An antibody Fv against an HPr domain-containing protein

A helix lysine of the HPr domain-containing protein from Bacillus taeanensis lay where both chains of this antibody Fv met it. Glutamates shared its helix, and the target's N-terminal strand ran alongside. All structures here were computed, and every statement about binding came from a prediction of the interface, with nothing measured.

Target: MELTTPCLMTKHFDHQKILKLVSKANQFDSYILIVLDQKLINAKSILSAAALNGITGQIRLRAKGTDSEQALETLKQICIEC

Starting Fv: VH: QVQLKESGPGLVAPSQSLSITCTVSGFSLRGSTVNWVRQPPGKGLEWLGMIYGNGNARYNSALKSRLSISKDNSKSQVFLKMNSLHTDDTARYYCARSYNFSMAYWGQGTTLTVSS VL: DIQMTQSPASLSASVGETVTITCRASGNIYGFLAWYQQKQGKSPQLLVYYADDLADGVPSRFSGSGSGTQYSLKINSLQPEDFGSYYCQHSLNPPRTFGGGTKLEIK

Computed backbone of the complex, before any changes:
Amino acid sequence: MELTTPCLMTKHFDHQKILKLVSKANQFDSYILIVLDQKLINAKSILSAAALNGITGQIRLRAKGTDSEQALETLKQICIEC
Amino acid sequence: QVQLKESGPGLVAPSQSLSITCTVSGFSLRGSTVNWVRQPPGKGLEWLGMIYGNGNARYNSALKSRLSISKDNSKSQVFLKMNSLHTDDTARYYCARSYNFSMAYWGQGTTLTVSS
Amino acid sequence: DIQMTQSPASLSASVGETVTITCRASGNIYGFLAWYQQKQGKSPQLLVYYADDLADGVPSRFSGSGSGTQYSLKINSLQPEDFGSYYCQHSLNPPRTFGGGTKLEIK
């Protein structure tokens, strides 16, 4: 039911990428979390996702819902895009 | 106990259509992705397509024009249809449940022979 | 679409040896790579996902590694039950294509 995927960020997240991630996350019915070290970040909240600014390396995405695999498939692509 | 079981016609003539059913138990199709994979005799695995929990499907690019994947959540069944069969479509057909984008649970497979 | 090239196509080895099977992707797959084992007459079984995570119940003598376009499966101290065919598959995005397979036989 709950899915998780590693998400390699090849470049630093900037404001445009954060907005794109939040916008895409809101297109899915699933509940979506970003796991950053010890923090759980709501992928559908711009305020929460602002913590991604300047972050590189590997984070994890978690999703639960009927479209959770499609959601994570879309969001992991945003993480790896330049 | 997650289980998948394929059932199909066994033998089909060329140019006809195939319909294989994957019956699942121990999990809900509403929240799971199911893949279809085939293996011709003595050859490797070929990914055919998948259907997400929400009913959207994705297909092998080379076979896309001949494939259709659908499901009935209430019956716990996933369906593979393939049109315009060739003898090259002779293979063992598997359904498999994804977990973390990989196929963690497989059915036993069912053999399709396409012959006159 | 990303194509997976797997080598060697076949490999002979003795019980107790260490072997490595490799898989190359036609484009970066960012560690989204799985390995499967298929014993003769049986369904495939997942060994490794996300390049280096072992599936439940898989012995620790199996290990996956790699990044970018190059990935490997290593089997330490081969056991009789390890002989069979091995397949890689990328899981970045559909189509989730398989490699051509490696048949591992007893020497």

H: and L: mark the heavy and light chains, each numbered sequentially, and unprefixed residues belong to the target. Each step made a few swaps in the parent, the best design up to that point.

At the start, that lysine, K76, hydrogen-bonded to the backbone of L:S91 and L:L92 and lay against L:F32 and H:F101. L:R96 formed salt bridges with E69 and E73, while CDR-H2 covered T66, D67 and Q70.

In step 1, the H:S28R+L:R96S variant was predicted to be a far weaker binder than the parent. It could not be placed reliably on the target. H:S28 in CDR-H1 had made no lasting contact, whereas L:R96 in CDR-L3 had paired with E69 and E73. Serine is too short and lacks the charge to do that, making it the likelier culprit.

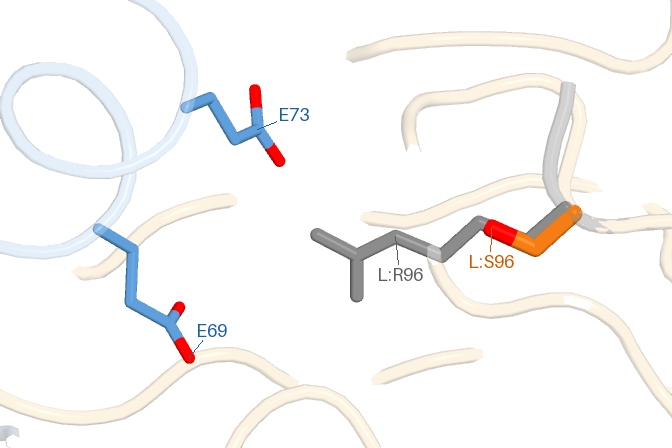
L:R96S is shown with E69 and E73, the old side chain in gray, the new one in orange and target residues in blue. Dashes in these pictures mark polar contacts in a single prediction; the description keeps to bonds found in a majority of the models.

Carrying H:N100S+L:F32W+L:Y50N in step 2, the modelled complex appeared more stable than the parent. In CDR-L1, phenylalanine had touched P6 and K76. The larger tryptophan kept K76, reached C7 and I80, and hydrogen-bonded to T5, which phenylalanine's ring cannot do. L:N50 in CDR-L2 retained only P6, giving up tyrosine's contacts with T4 and T5, while H:S100 in CDR-H3 preserved the bond to the T4 backbone. L:L92 also gained a backbone bond to Q77. All three swaps were carried forward.

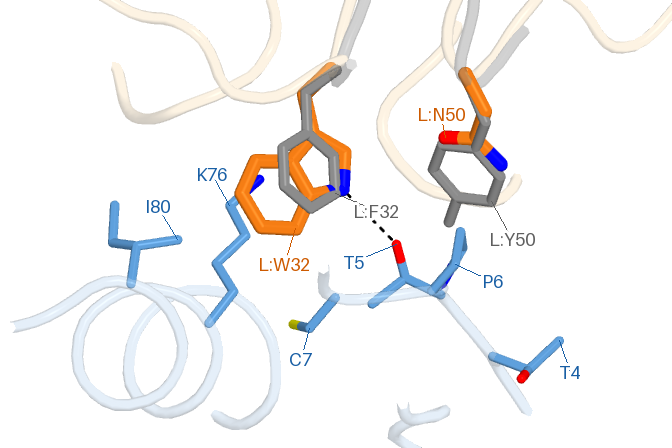
L:F32W and L:Y50N are shown with T4, T5, P6, C7, K76 and I80.

Incorporating H:G53Y+H:F101W+L:P94R in step 3 was expected to reduce affinity sharply. No dependable complex emerged. H:G53 had only grazed T66, L:P94 had rested against E73, and H:F101 had nestled among T5, E69, L72, E73 and K76. Each replacement was bulkier, so crowding was plausible, but the blame could not be divided.

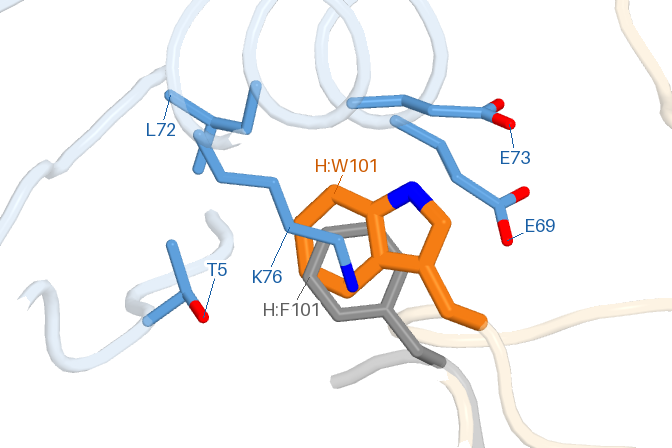
H:F101W is shown with T5, E69, L72, E73 and K76.

The H:G31D+H:N54R+H:Y99L variant of step 4 was a stronger predicted binder than the parent. In CDR-H2, H:N54 had hydrogen-bonded to Q70 and the T66 backbone. Arginine exchanged those bonds for salt bridges with D29 and D67, suiting this acidic edge. H:D31 met M1 and T66, where glycine had scarcely brushed M1, and H:L99 found the nonpolar M1, where tyrosine had held no consistent contact. Any of these could have helped, and all entered the parent.

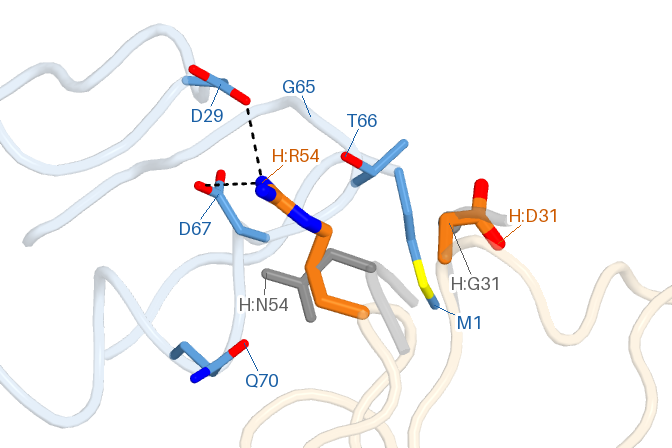
H:N54R and H:G31D are shown with M1, D29, T66, D67 and Q70.

With L:W32Y+L:D53E in step 5, the complex appeared far less stable than the parent in the prediction. Tyrosine kept K76 and a bond to the P6 backbone that tryptophan had also made in this parent, but lost T5, C7 and I80. The L:L92 bond to Q77 disappeared too. L:E53 reached R60 for a salt bridge that the shorter aspartate had not made, yet this evidently did not compensate.

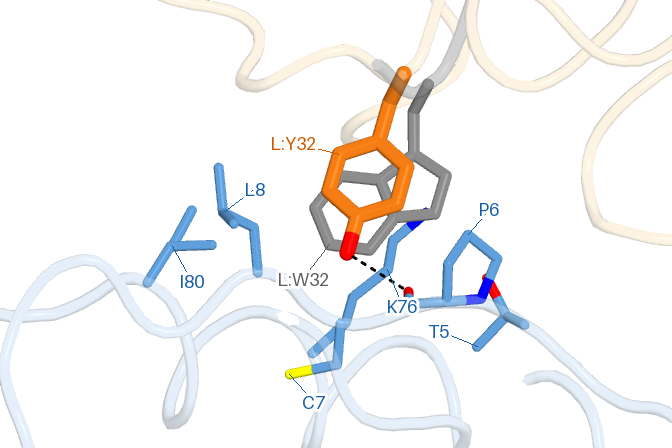
L:W32Y is shown with T5, P6, C7, K76 and I80.

In step 6, incorporating H:N56D+L:G31V was predicted to boost affinity. H:D56 hydrogen-bonded to Q70, which asparagine by then hardly reached. L:V31 put a small nonpolar side chain against P6 and L8, where glycine had offered nothing. H:L99 gained L3 and L:W32 traded C7 for closer contact with P6, although H:D31 left M1 and H:T33 lost its bond to E69. Both swaps were kept, their separate contributions unknown.

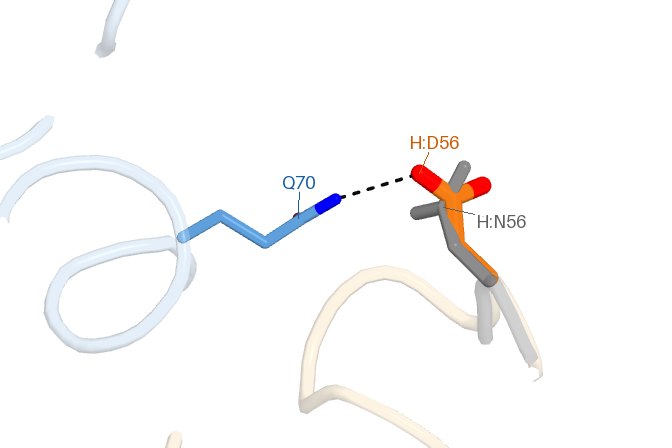
H:N56D is shown with Q70.

Step 7's H:F101L+L:N50Y variant was computed to be a weaker binder than the parent. Leucine still touched E69 and K76 but no longer T5, L72 or E73, suggesting that the broad phenyl ring filled the space between strand and helix better. Restoring L:Y50 brought back hydrogen bonds along the strand, at T4 and T5, while H:L99 lost L3 and L:W32 lost P6.

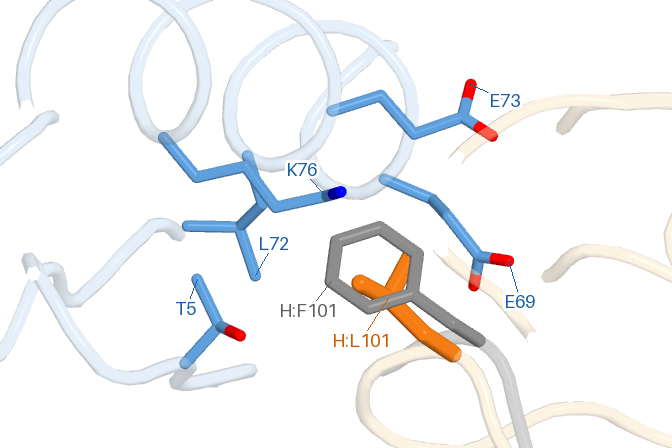
H:F101L is shown with T5, E69, L72, E73 and K76.

Carrying H:Y52G+H:S100Y+L:Y30T in step 8, the modelled complex appeared much less stable than the parent. Its arrangement was too uncertain to yield contacts. H:Y52 had lain across E69 and Q70 and hydrogen-bonded to E73, and L:Y30 had covered I80. Removing both rings probably cost surface, while a tyrosine may have been too large for H:S100's place beside the T4 backbone.

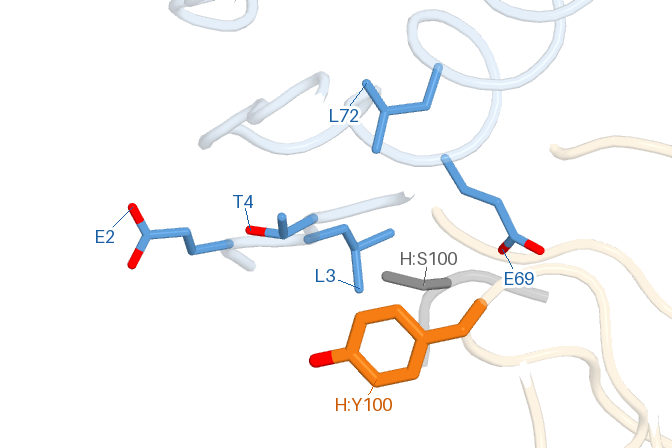
H:S100Y is shown with L3, T4, E69 and L72.

Incorporating H:S100N+L:W32Y+L:N50Y in step 9 was expected to lower affinity greatly. L:Y32 hydrogen-bonded to T5 and the P6 backbone but fell short of L8 and I80, both touched by tryptophan in the parent. H:N100 lost serine's bond to T4, and H:L99 came away from M1 and L3. L:Y50 bonded to the T4 backbone and H:T33 to E69, but these polar gains apparently did not replace the nonpolar contact.

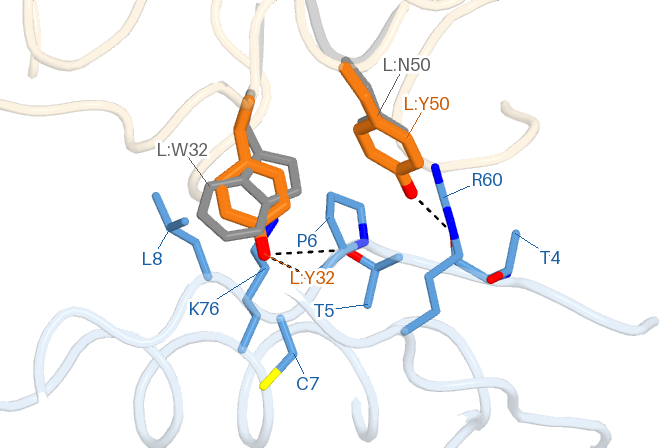
L:W32Y and L:N50Y are shown with T4, T5, P6, L8 and K76.

In step 10, the H:S100N+L:N50Y+L:D53E variant was about level with the parent in predicted binding. H:N100 held the T4 backbone as serine had, L:Y50 bonded there too, and L:E53 paired with R60, while H:L99 lost L3 and L:W32 lost P6. The parent stayed. Since this variant shared two swaps with step 9 and one with step 5, it pointed to L:W32Y as the main cause of both those drops.

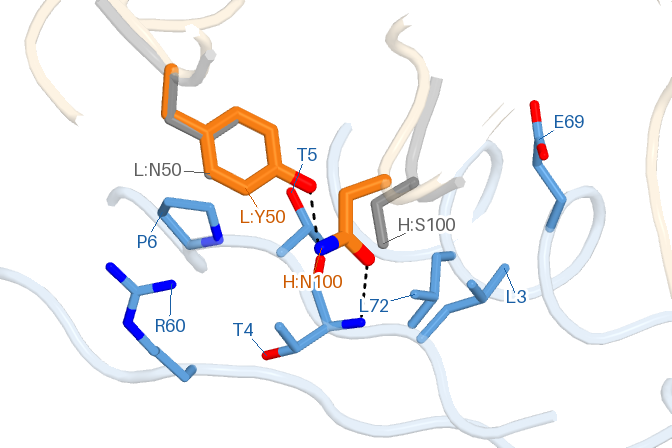
L:N50Y and H:S100N are shown with L3, T4, T5 and P6.

With H:F101L+L:W32Y+L:N50Y in step 11, the computed complex appeared far less stable than the parent. H:L101 again missed T5, L72 and E73. L:Y32 lost T5, L8 and I80, and the L:S91 backbone let go of K76, while L:Y50's strand contacts and a new touch between H:R97 and M1 brought no rescue. Only L:W32Y separated this variant from step 7, so the deeper fall could be assigned to that swap.

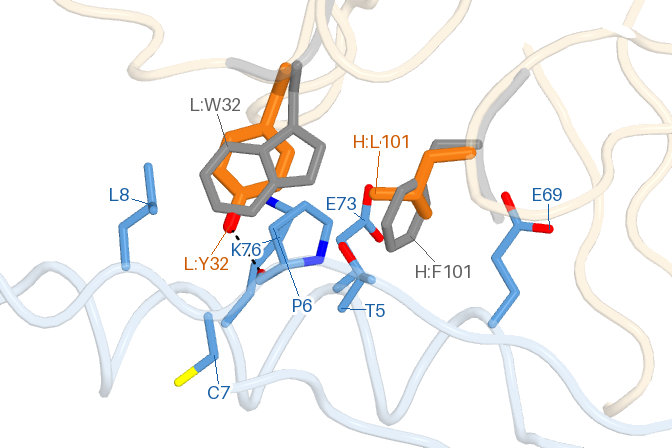
L:W32Y and H:F101L are shown with T5, P6, L8, E69, E73 and K76.

In step 12, incorporating H:Y52Q+H:R54S+H:L99Q was predicted to cut affinity steeply. The Fv found no convincing position on the target. The swaps took away the H:Y52 ring over E69 and Q70, the long H:R54 side chain, now lying along T66 and D67 without its earlier salt bridges, and the leucine against M1 and L3. The polar replacements probably covered these surfaces poorly, though none was tested alone.

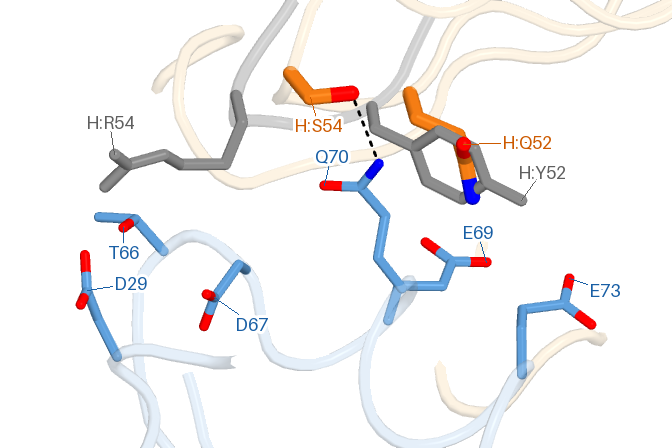
H:R54S and H:Y52Q are shown with T66, D67, E69, Q70 and E73.

The L:S91I+L:P94Q+L:R96D variant of step 13 was a much weaker predicted binder than the parent. L:I91 kept the bond to K76, as a backbone contact can, but L:Q94 made only glancing contact with E73, where proline had rested. L:D96 lost arginine's salt bridges and brought negative charge near E69 and E73, the likeliest source of harm.

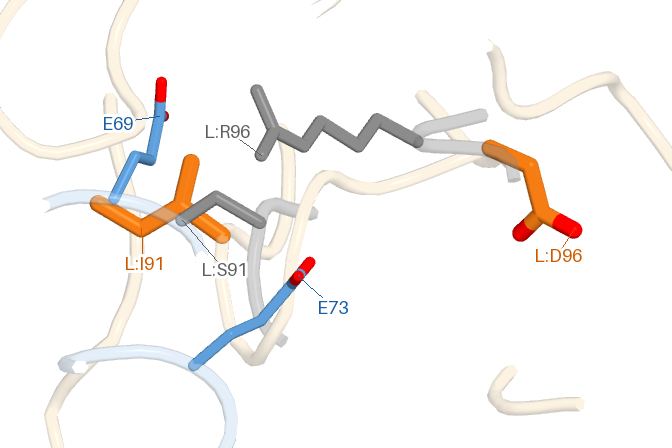
L:S91I and L:R96D are shown with E69 and E73.

Carrying H:D56Y+L:R96P in step 14, the modelled complex appeared less stable than the parent. H:Y56 lost aspartate's bond to Q70, L:P96 engaged neither glutamate, and H:F101 slipped from T5 and L72. However, H:R58 formed a salt bridge with E73 and the H:S100 backbone bonded to E69. This partial substitution may explain why the drop was milder than in the other variants lacking L:R96.

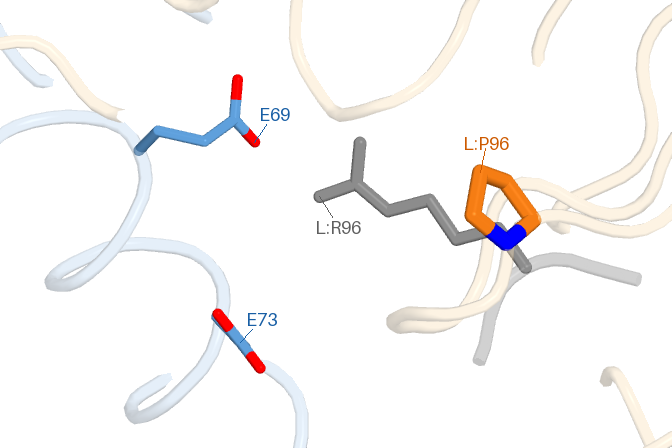
L:R96P is shown with E69 and E73.

Incorporating H:Y52H+H:D56Q+H:L99Y in step 15 was expected to reduce affinity substantially. The shorter H:H52 touched Q70 but lost E69 and the bond to E73. H:Q56 still hydrogen-bonded to Q70, and H:Y99 kept L3 while losing M1. The missing tyrosine at H:52 seemed the best explanation, consistent with steps 8 and 12.

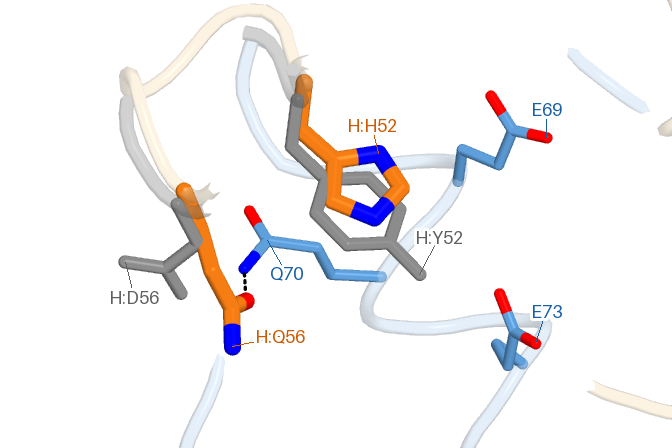
H:Y52H and H:D56Q are shown with E69, Q70 and E73.

The best design overall was the step 6 parent, carrying H:G31D+H:N54R+H:N56D+H:Y99L+H:N100S+L:G31V+L:F32W+L:Y50N. It had a confidently modelled interface and was predicted to bind far better than the starting Fv.

Final Fv: VH: QVQLKESGPGLVAPSQSLSITCTVSGFSLRDSTVNWVRQPPGKGLEWLGMIYGRGDARYNSALKSRLSISKDNSKSQVFLKMNSLHTDDTARYYCARSLSFSMAYWGQGTTLTVSS VL: DIQMTQSPASLSASVGETVTITCRASGNIYVWLAWYQQKQGKSPQLLVYNADDLADGVPSRFSGSGSGTQYSLKINSLQPEDFGSYYCQHSLNPPRTFGGGTKLEIK

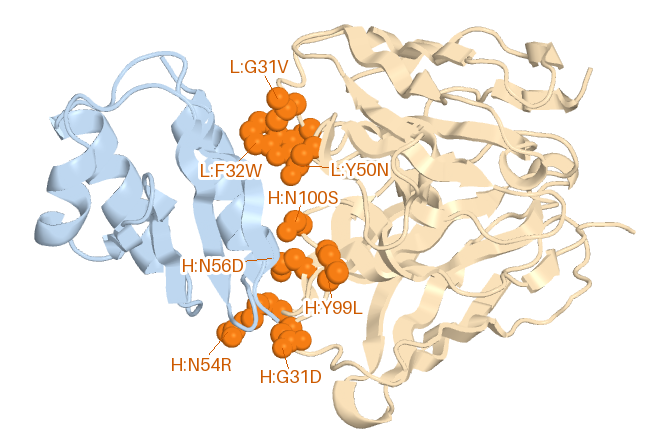
The whole final complex is shown with the target in pale blue, the binder in pale orange and the side chains that differ from the start as orange spheres.

The predictions favored large rings between the target's strand and helix. The clearest case was tryptophan at L:32, bonding to T5 and spanning P6, L8, K76 and I80. Phenylalanine at H:101 filled the neighbouring space by L72. The glutamates E69 and E73 appeared to want arginine at L:96 and tyrosine at H:52, although those positions were only ever changed alongside others. K76 was also held by the CDR-L3 backbone.

Around the rim, the favored designs had nonpolar side chains at L:31 and H:99, arginine at H:54 near D67, and aspartate at H:56 for Q70. There seemed to be more freedom at H:100, L:50 and L:53, where added contacts, including a salt bridge to R60, brought no net predicted gain. The changes to avoid were shrinking the central rings, removing or reversing the positive charge facing the glutamates and, less certainly, adding bulk at H:100 or H:101.